# Mutating a minibinder against an actinomycete DUF2716 protein

The target is a DUF2716 domain-containing protein from Actinomycetes, possibly one domain of a longer chain. Its binding site is made mostly of strands and loops, with many aromatic and aliphatic side chains.

Target sequence: MPSVTVDLRPIFAARSHLGFAAGANAVNSLTLLSLVRTLEPDTSLVVLDWQHQMYRFWPHRFACLPDPQWQTEVFPTGDYYIFLTEDMSTGTFGHPWEKTLCVFGEPLVSSLVPLLTSWPPTKRSNQ

Starting binder: QNPPYEPISDKLQKKIRKPQDQFIKSLEKLRKKFKDFDDESYLEKVWDLLKEFLAKLYDVIFN

A model of the two together, with the target as the first chain:
Amino acid sequence: MPSVTVDLRPIFAARSHLGFAAGANAVNSLTLLSLVRTLEPDTSLVVLDWQHQMYRFWPHRFACLPDPQWQTEVFPTGDYYIFLTEDMSTGTFGHPWEKTLCVFGEPLVSSLVPLLTSWPPTKRSNQ
Amino acid sequence: QNPPYEPISDKLQKKIRKPQDQFIKSLEKLRKKFKDFDDESYLEKVWDLLKEFLAKLYDVIFN
């Protein structure tokens, strides 16, 4: 099972709360995009939260909502968050103190890691 | 009606909590031993702990 650990320190070091929120939301959105693109439409994940309610999560259903609200983020704001396919072969592990996101399993690694390591942080509107 | 989230049952959540707590404890113990978290040796040990947790979690969910 391949894995890549992505450095989130640039996002945690953002100079404003808006810059931090934009980076965290980018991680959440890029992960959702990769899950939708690489998983079969009815695939669910197990979402583990260390202190709060855990969920089954359907990325394709979530992506179809007009204003979706994350119950548990991919980006590890203040706690350990884990997203896993039910066979435990594929997912993400967010470490809030190390400021990392471990991405594991194919095809997720090949889809998501390039997006996370090559996207620019953004606070500006697109034209 | 296809909601994107379904809460995991209390029974299953309790089963997951035990190996999860062990995983977190092991991570915190590992963290205390290292000062440089960019160390490849440290990152490999984190990955090994995660793999051990995933194996235990698989057993809990399917047995």

The 63-residue binder pairs a short strand with the target backbone around M54 to W58, and lays two helices across the neighbouring surface. Every structure and binding outcome here is computed, not measured. Each trial modifies the best design so far, and its mutations are carried forward only where stated.

## Trial 1: F23->L/F53->M

The predicted classification of F23->L/F53->M is affinity-reducing. In the first helix, binder F23 rests on target F93, while in the second, F53 lies against target L48 and I82. Leucine finds no stable contact and methionine only grazes target I82, suggesting that at least one ring is needed to fill the space.

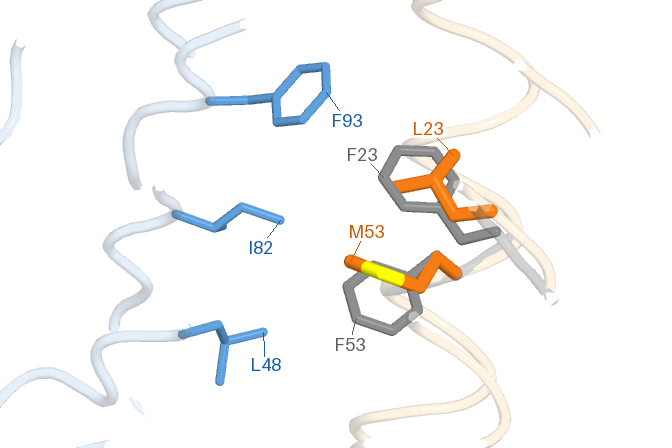
F23->L/F53->M beside target L48, I82 and F93, with old side chains gray, new ones orange and target residues blue. These views use one predicted model apiece and draw its polar contacts as dashes; the text counts only contacts that most of the models share.

## Trial 2: I8->E/L57->K

With I8->E/L57->K engineered in, the target is predicted to find the binder a far looser partner. Binder I8, just past the strand, covers target M54 and Y55, and L57 in the second helix touches target M88. The mutant cannot be placed reliably, so its contacts are unknown. Putting charges against these nonpolar surfaces is a plausible cause.

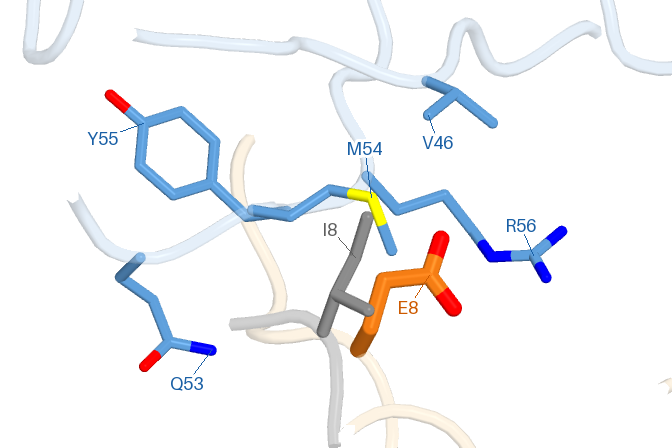
I8->E with target Q53, M54, Y55 and R56.

## Trial 3: D21->N/Y42->N

Relative to the best design so far, D21->N/Y42->N makes the modelled interaction neither stronger nor weaker. Binder D21 hydrogen-bonds to target W50, and Y42 to target E98. The asparagines hardly reach these partners, so both bonds appear dispensable.

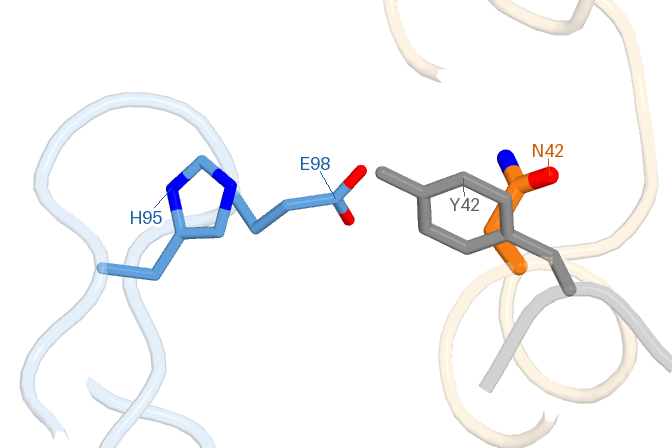
Y42->N near target H95 and E98.

## Trial 4: F23->M/Y42->S

If F23->M/Y42->S were made, predicted binding would be compromised. Serine keeps the hydrogen bond to target E98, but methionine leaves target F93 and only brushes I82. Since a small residue at binder position 42 is tolerated in trial 3, losing the F23 ring is the likelier cause.

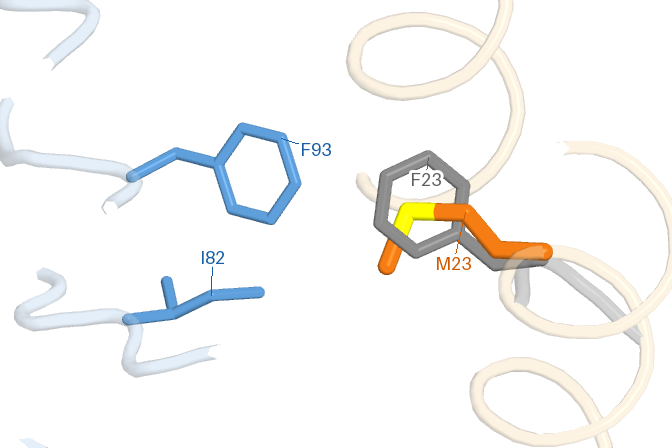
F23->M beside target I82 and F93.

## Trial 5: P4->F/E6->R

Here P4->F/E6->R keeps computed binding steady. Just before the binder strand, phenylalanine meets the same target residues as proline: R61, F62 and L65. Arginine gives up the salt bridge to target R56, yet both positions retain their backbone hydrogen bonds, which may matter more than the charge.

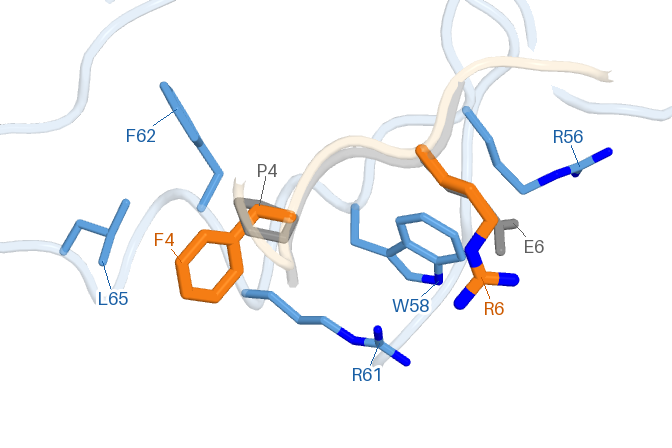
P4->F/E6->R with target R56, W58, R61, F62 and L65.

## Trial 6: F37->H/L50->V/F53->A/F62->L

F37->H/L50->V/F53->A/F62->L is classed as strongly affinity-reducing in the prediction. In the second helix, valine loses target F104 and scarcely reaches F93, while alanine leaves target L48 and I82. Binder H37 and L62 only skim target E98 and E86, respectively. Smaller side chains probably leave the interface underfilled, though no single mutation can be blamed.

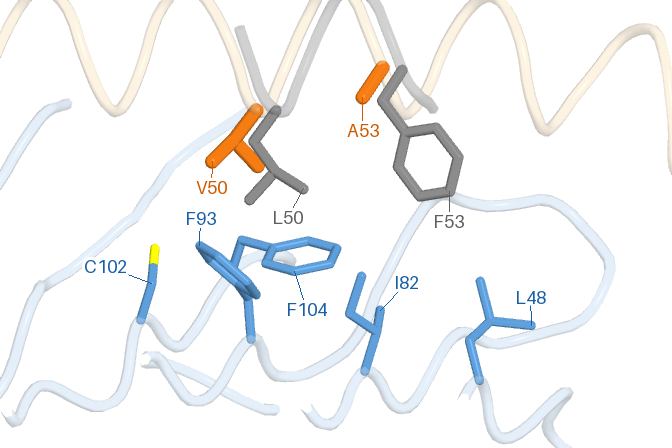
L50->V/F53->A facing target L48, I82, F93 and F104.

## Trial 7: P4->I/L43->Q

Given P4->I/L43->Q, the target is expected to find a tighter partner. Isoleucine preserves proline's contacts with target W58, R61, F62 and L65. In the second helix, glutamine just reaches target T5, where leucine has no lasting contact. These small changes do not explain the gain. Both mutations are carried forward.

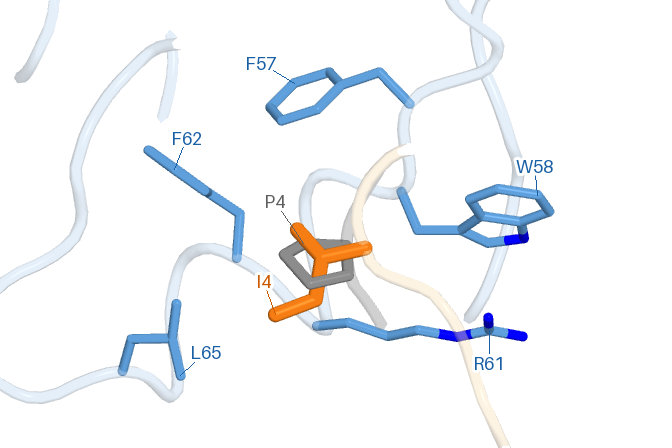
P4->I among target F57, W58, R61, F62 and L65.

## Trial 8: R31->Y/L57->Y

Compared with the best design so far, R31->Y/L57->Y leaves the predicted interaction about as strong. Binder Y31 trades a salt bridge with target E98 for packing there and on W97, plus a hydrogen bond to the W97 backbone. Binder Y57 extends from target M88 to L48 and L84. A ring evidently fits, without a net benefit for the pair.

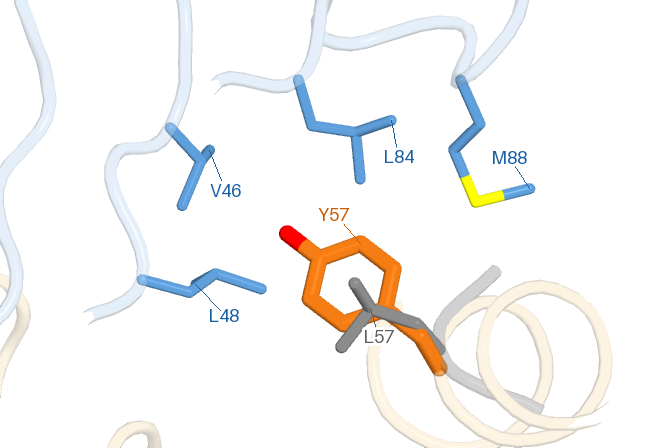
L57->Y beside target V46, L48, L84 and M88.

## Trial 9: E6->M/Q20->K/D38->N/W47->Q

Making E6->M/Q20->K/D38->N/W47->Q would probably compromise binding, by prediction. Binder W47 in the second helix covers target M1, S3, C102 and F104, whereas glutamine keeps only a hydrogen bond to S3. Salt bridges to target R56 and R9 also go, although binder K20 adds bonds to the target backbone at D49 and W50. Uncovering the largely nonpolar patch is a plausible cost.

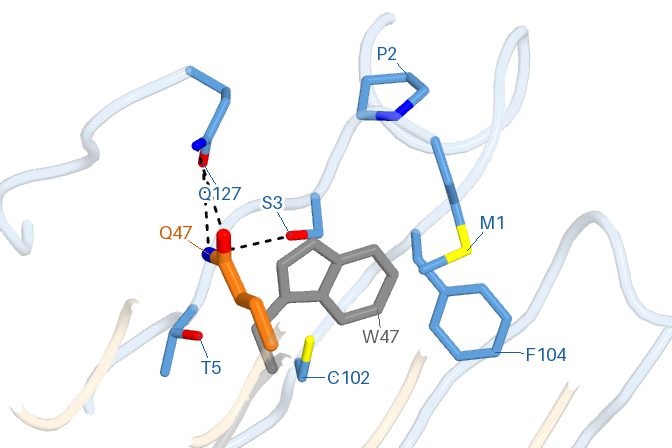
W47->Q facing target M1, S3, C102 and F104.

## Trial 10: Q20->M/W47->F

Here Q20->M/W47->F raises modelled binding. Glutamine in the first helix packs only against target W50, while methionine also reaches L48 and I82. Phenylalanine covers the same patch as tryptophan, without the hydrogen bond to target S3. Broader hydrophobic contact may explain the gain, but the two effects cannot be separated. Both mutations are kept.

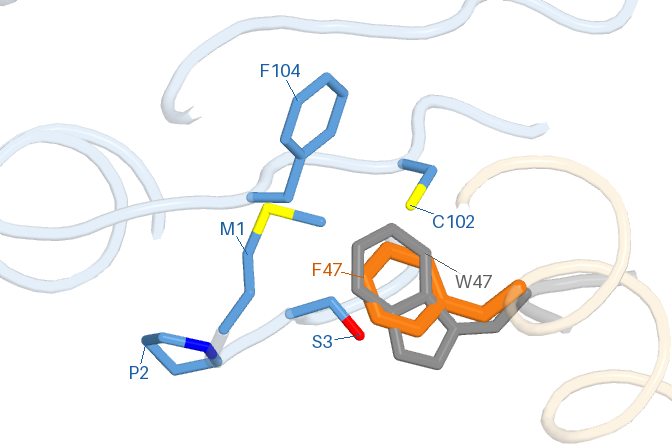
W47->F against target M1, S3, C102 and F104.

## Trial 11: Q1->N/Y5->W/I8->F/D38->M

The computed classification of Q1->N/Y5->W/I8->F/D38->M is affinity-enhancing. Binder Y5 sits among target Y55, F57, F62, W70 and Q71. Tryptophan drops a hydrogen bond to the Q71 backbone but adds target V47, T72 and F83, apparently filling this aromatic pocket better.

Binder F8 gains target V46 and R56. In the loop between the helices, M38 exchanges a salt bridge with target R9 for packing on T5 and D7. Binder position 1 stays out of contact. All four mutations are carried forward.

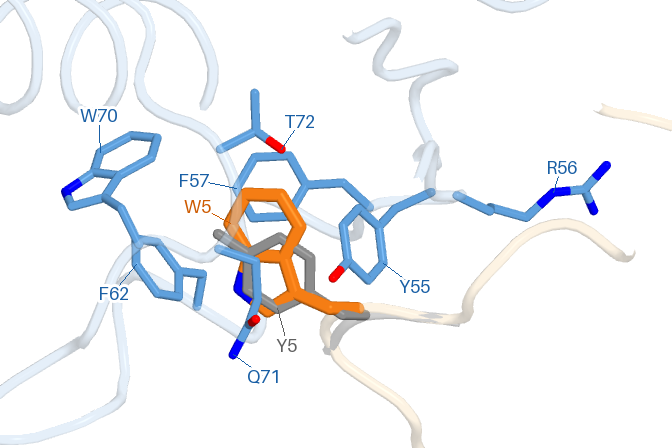
Y5->W among target Y55, F57, F62, W70, Q71 and T72.

## Trial 12: F8->L/F37->P

With F8->L/F37->P built in, the target is predicted to find an essentially unchanged partner. Leucine loses target V46 but keeps M54, Y55, R56 and the backbone bonds. Proline still touches target E98. Neither position seems to require an aromatic ring.

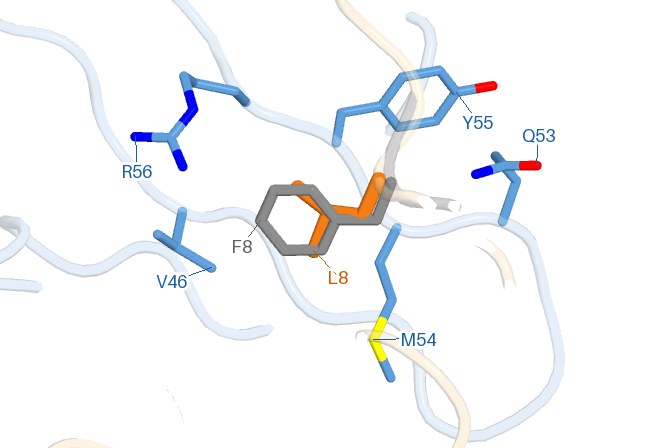
F8->L beside target V46, M54, Y55 and R56.

## Trial 13: N2->F/R17->D/D39->I/F47->L

Against the best design so far, N2->F/R17->D/D39->I/F47->L makes little difference to the modelled interaction. Binder position 2 still touches target R61, and position 39 stays clear. Aspartate forfeits arginine's bonds to the target backbone at D49, W50 and H52. Leucine keeps target M1 and S3 but loses C102 and F104. The contacts do not explain why these losses are tolerated.

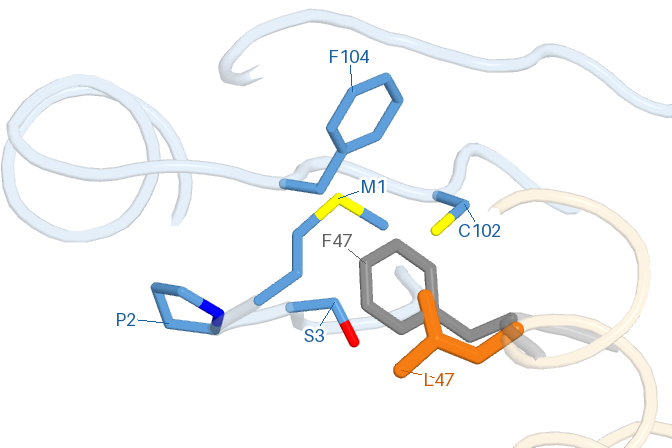
F47->L facing target M1, S3, C102 and F104.

## Trial 14: N2->S/F8->L/E40->D/L57->K

If N2->S/F8->L/E40->D/L57->K were introduced, binding would be expected to suffer. Serine still meets target R61, and binder L8 behaves as in trial 12. Aspartate loses a hydrogen bond to target N126, while lysine leaves target L48 and hardly touches M88. As in trial 2, a charge at binder position 57 is suspect, though it is not tested alone.

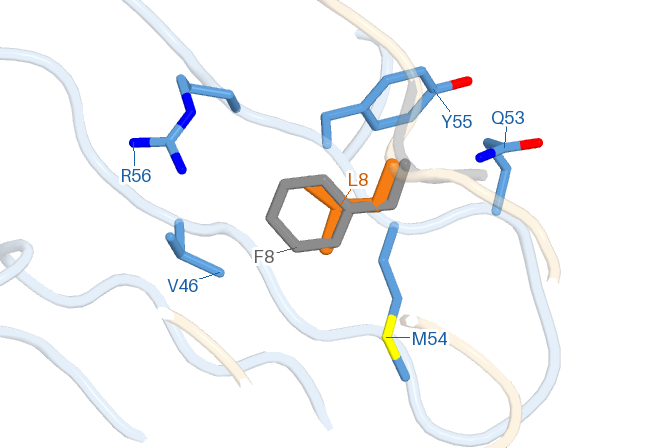
F8->L with target V46, Q53, M54, Y55 and R56.

## Trial 15: E6->D/R31->H

Here E6->D/R31->H holds predicted binding level. Aspartate retains the backbone pairing with target R56 and the packing on W58. Histidine hydrogen-bonds to target E98, which arginine now only grazes. Both binder positions again look permissive.

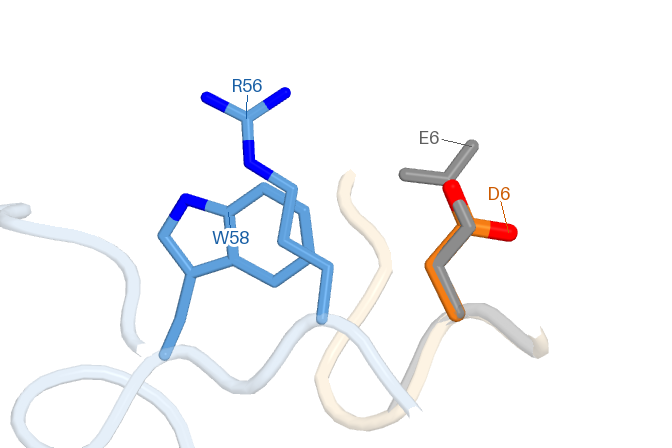
E6->D beside target R56 and W58.

## Trial 16: P7->I/M38->Y/L50->I/L54->Q

P7->I/M38->Y/L50->I/L54->Q is predicted to be strongly affinity-reducing. Binder I7 keeps target Q53 and Y55, and I50 adds target C102 to F93 and F104. Binder Y38 leaves target T5 but bonds to R9 and the E98 and K99 backbone. Binder Q54 stays on target M88, bonding to its backbone, but abandons L84 and F104. A polar group on this hydrophobic surface may outweigh the new bonds, although the other mutations could contribute.

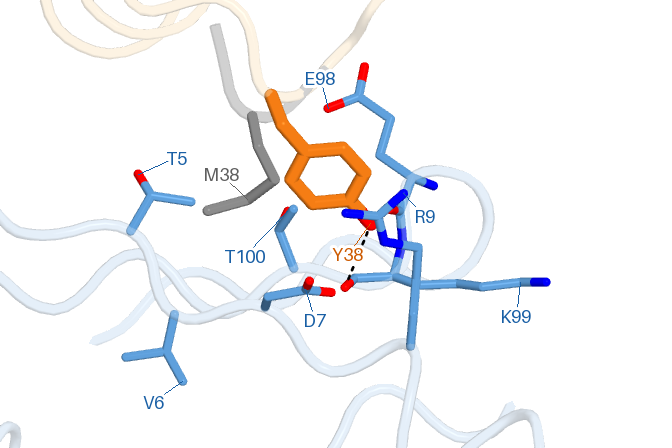
M38->Y near target T5, D7, R9, E98, K99 and T100.

## The resulting design

The best design overall comes from trial 11 and carries Q1->N/P4->I/Y5->W/I8->F/Q20->M/D38->M/L43->Q/W47->F. It is predicted to bind far better than the start, with a confidently modelled interface.

Final binder: NNPIWEPFSDKLQKKIRKPMDQFIKSLEKLRKKFKDFMDESYQEKVFDLLKEFLAKLYDVIFN

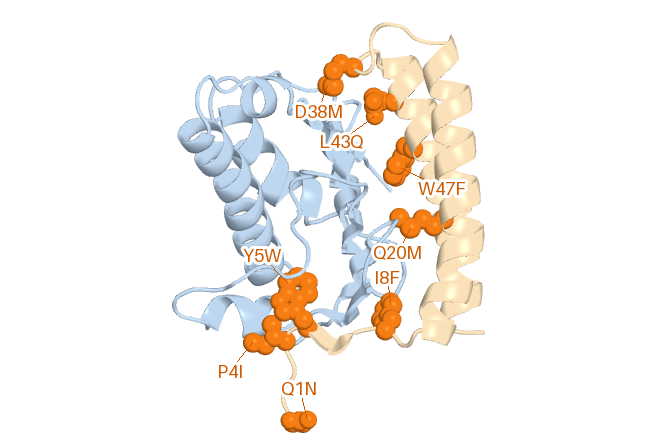
The whole final complex, with the target pale blue, the binder pale orange and side chains that differ from the start as orange spheres.

## What this target wants from a binder

The predictions favor backbone pairing with target M54, R56 and W58, flanked by hydrophobic side chains. The best design places isoleucine at binder position 4, tryptophan at 5 in the aromatic pocket, and phenylalanine at 8, where leucine also serves.

On the binder helices, they favor a continuous nonpolar face. F23 covers target F93, M20 and F53 meet target L48, and L50 and L54 cover target F104. Binder position 47 suits phenylalanine or leucine, and 57 suits leucine or tyrosine. Methionine at 38 belongs to the best design, while asparagine and tyrosine there appear only in poorer ones.

They disfavor charges at binder positions 8 and 57, glutamine at 47 or 54, and smaller or nonaromatic replacements for F23 and F53. Replacing L50 with valine or isoleucine also accompanies large predicted losses. Polar side-chain contacts at binder positions 6, 17, 21, 31 and 42 look more negotiable. Because every trial combines mutations, each of these preferences remains an inference.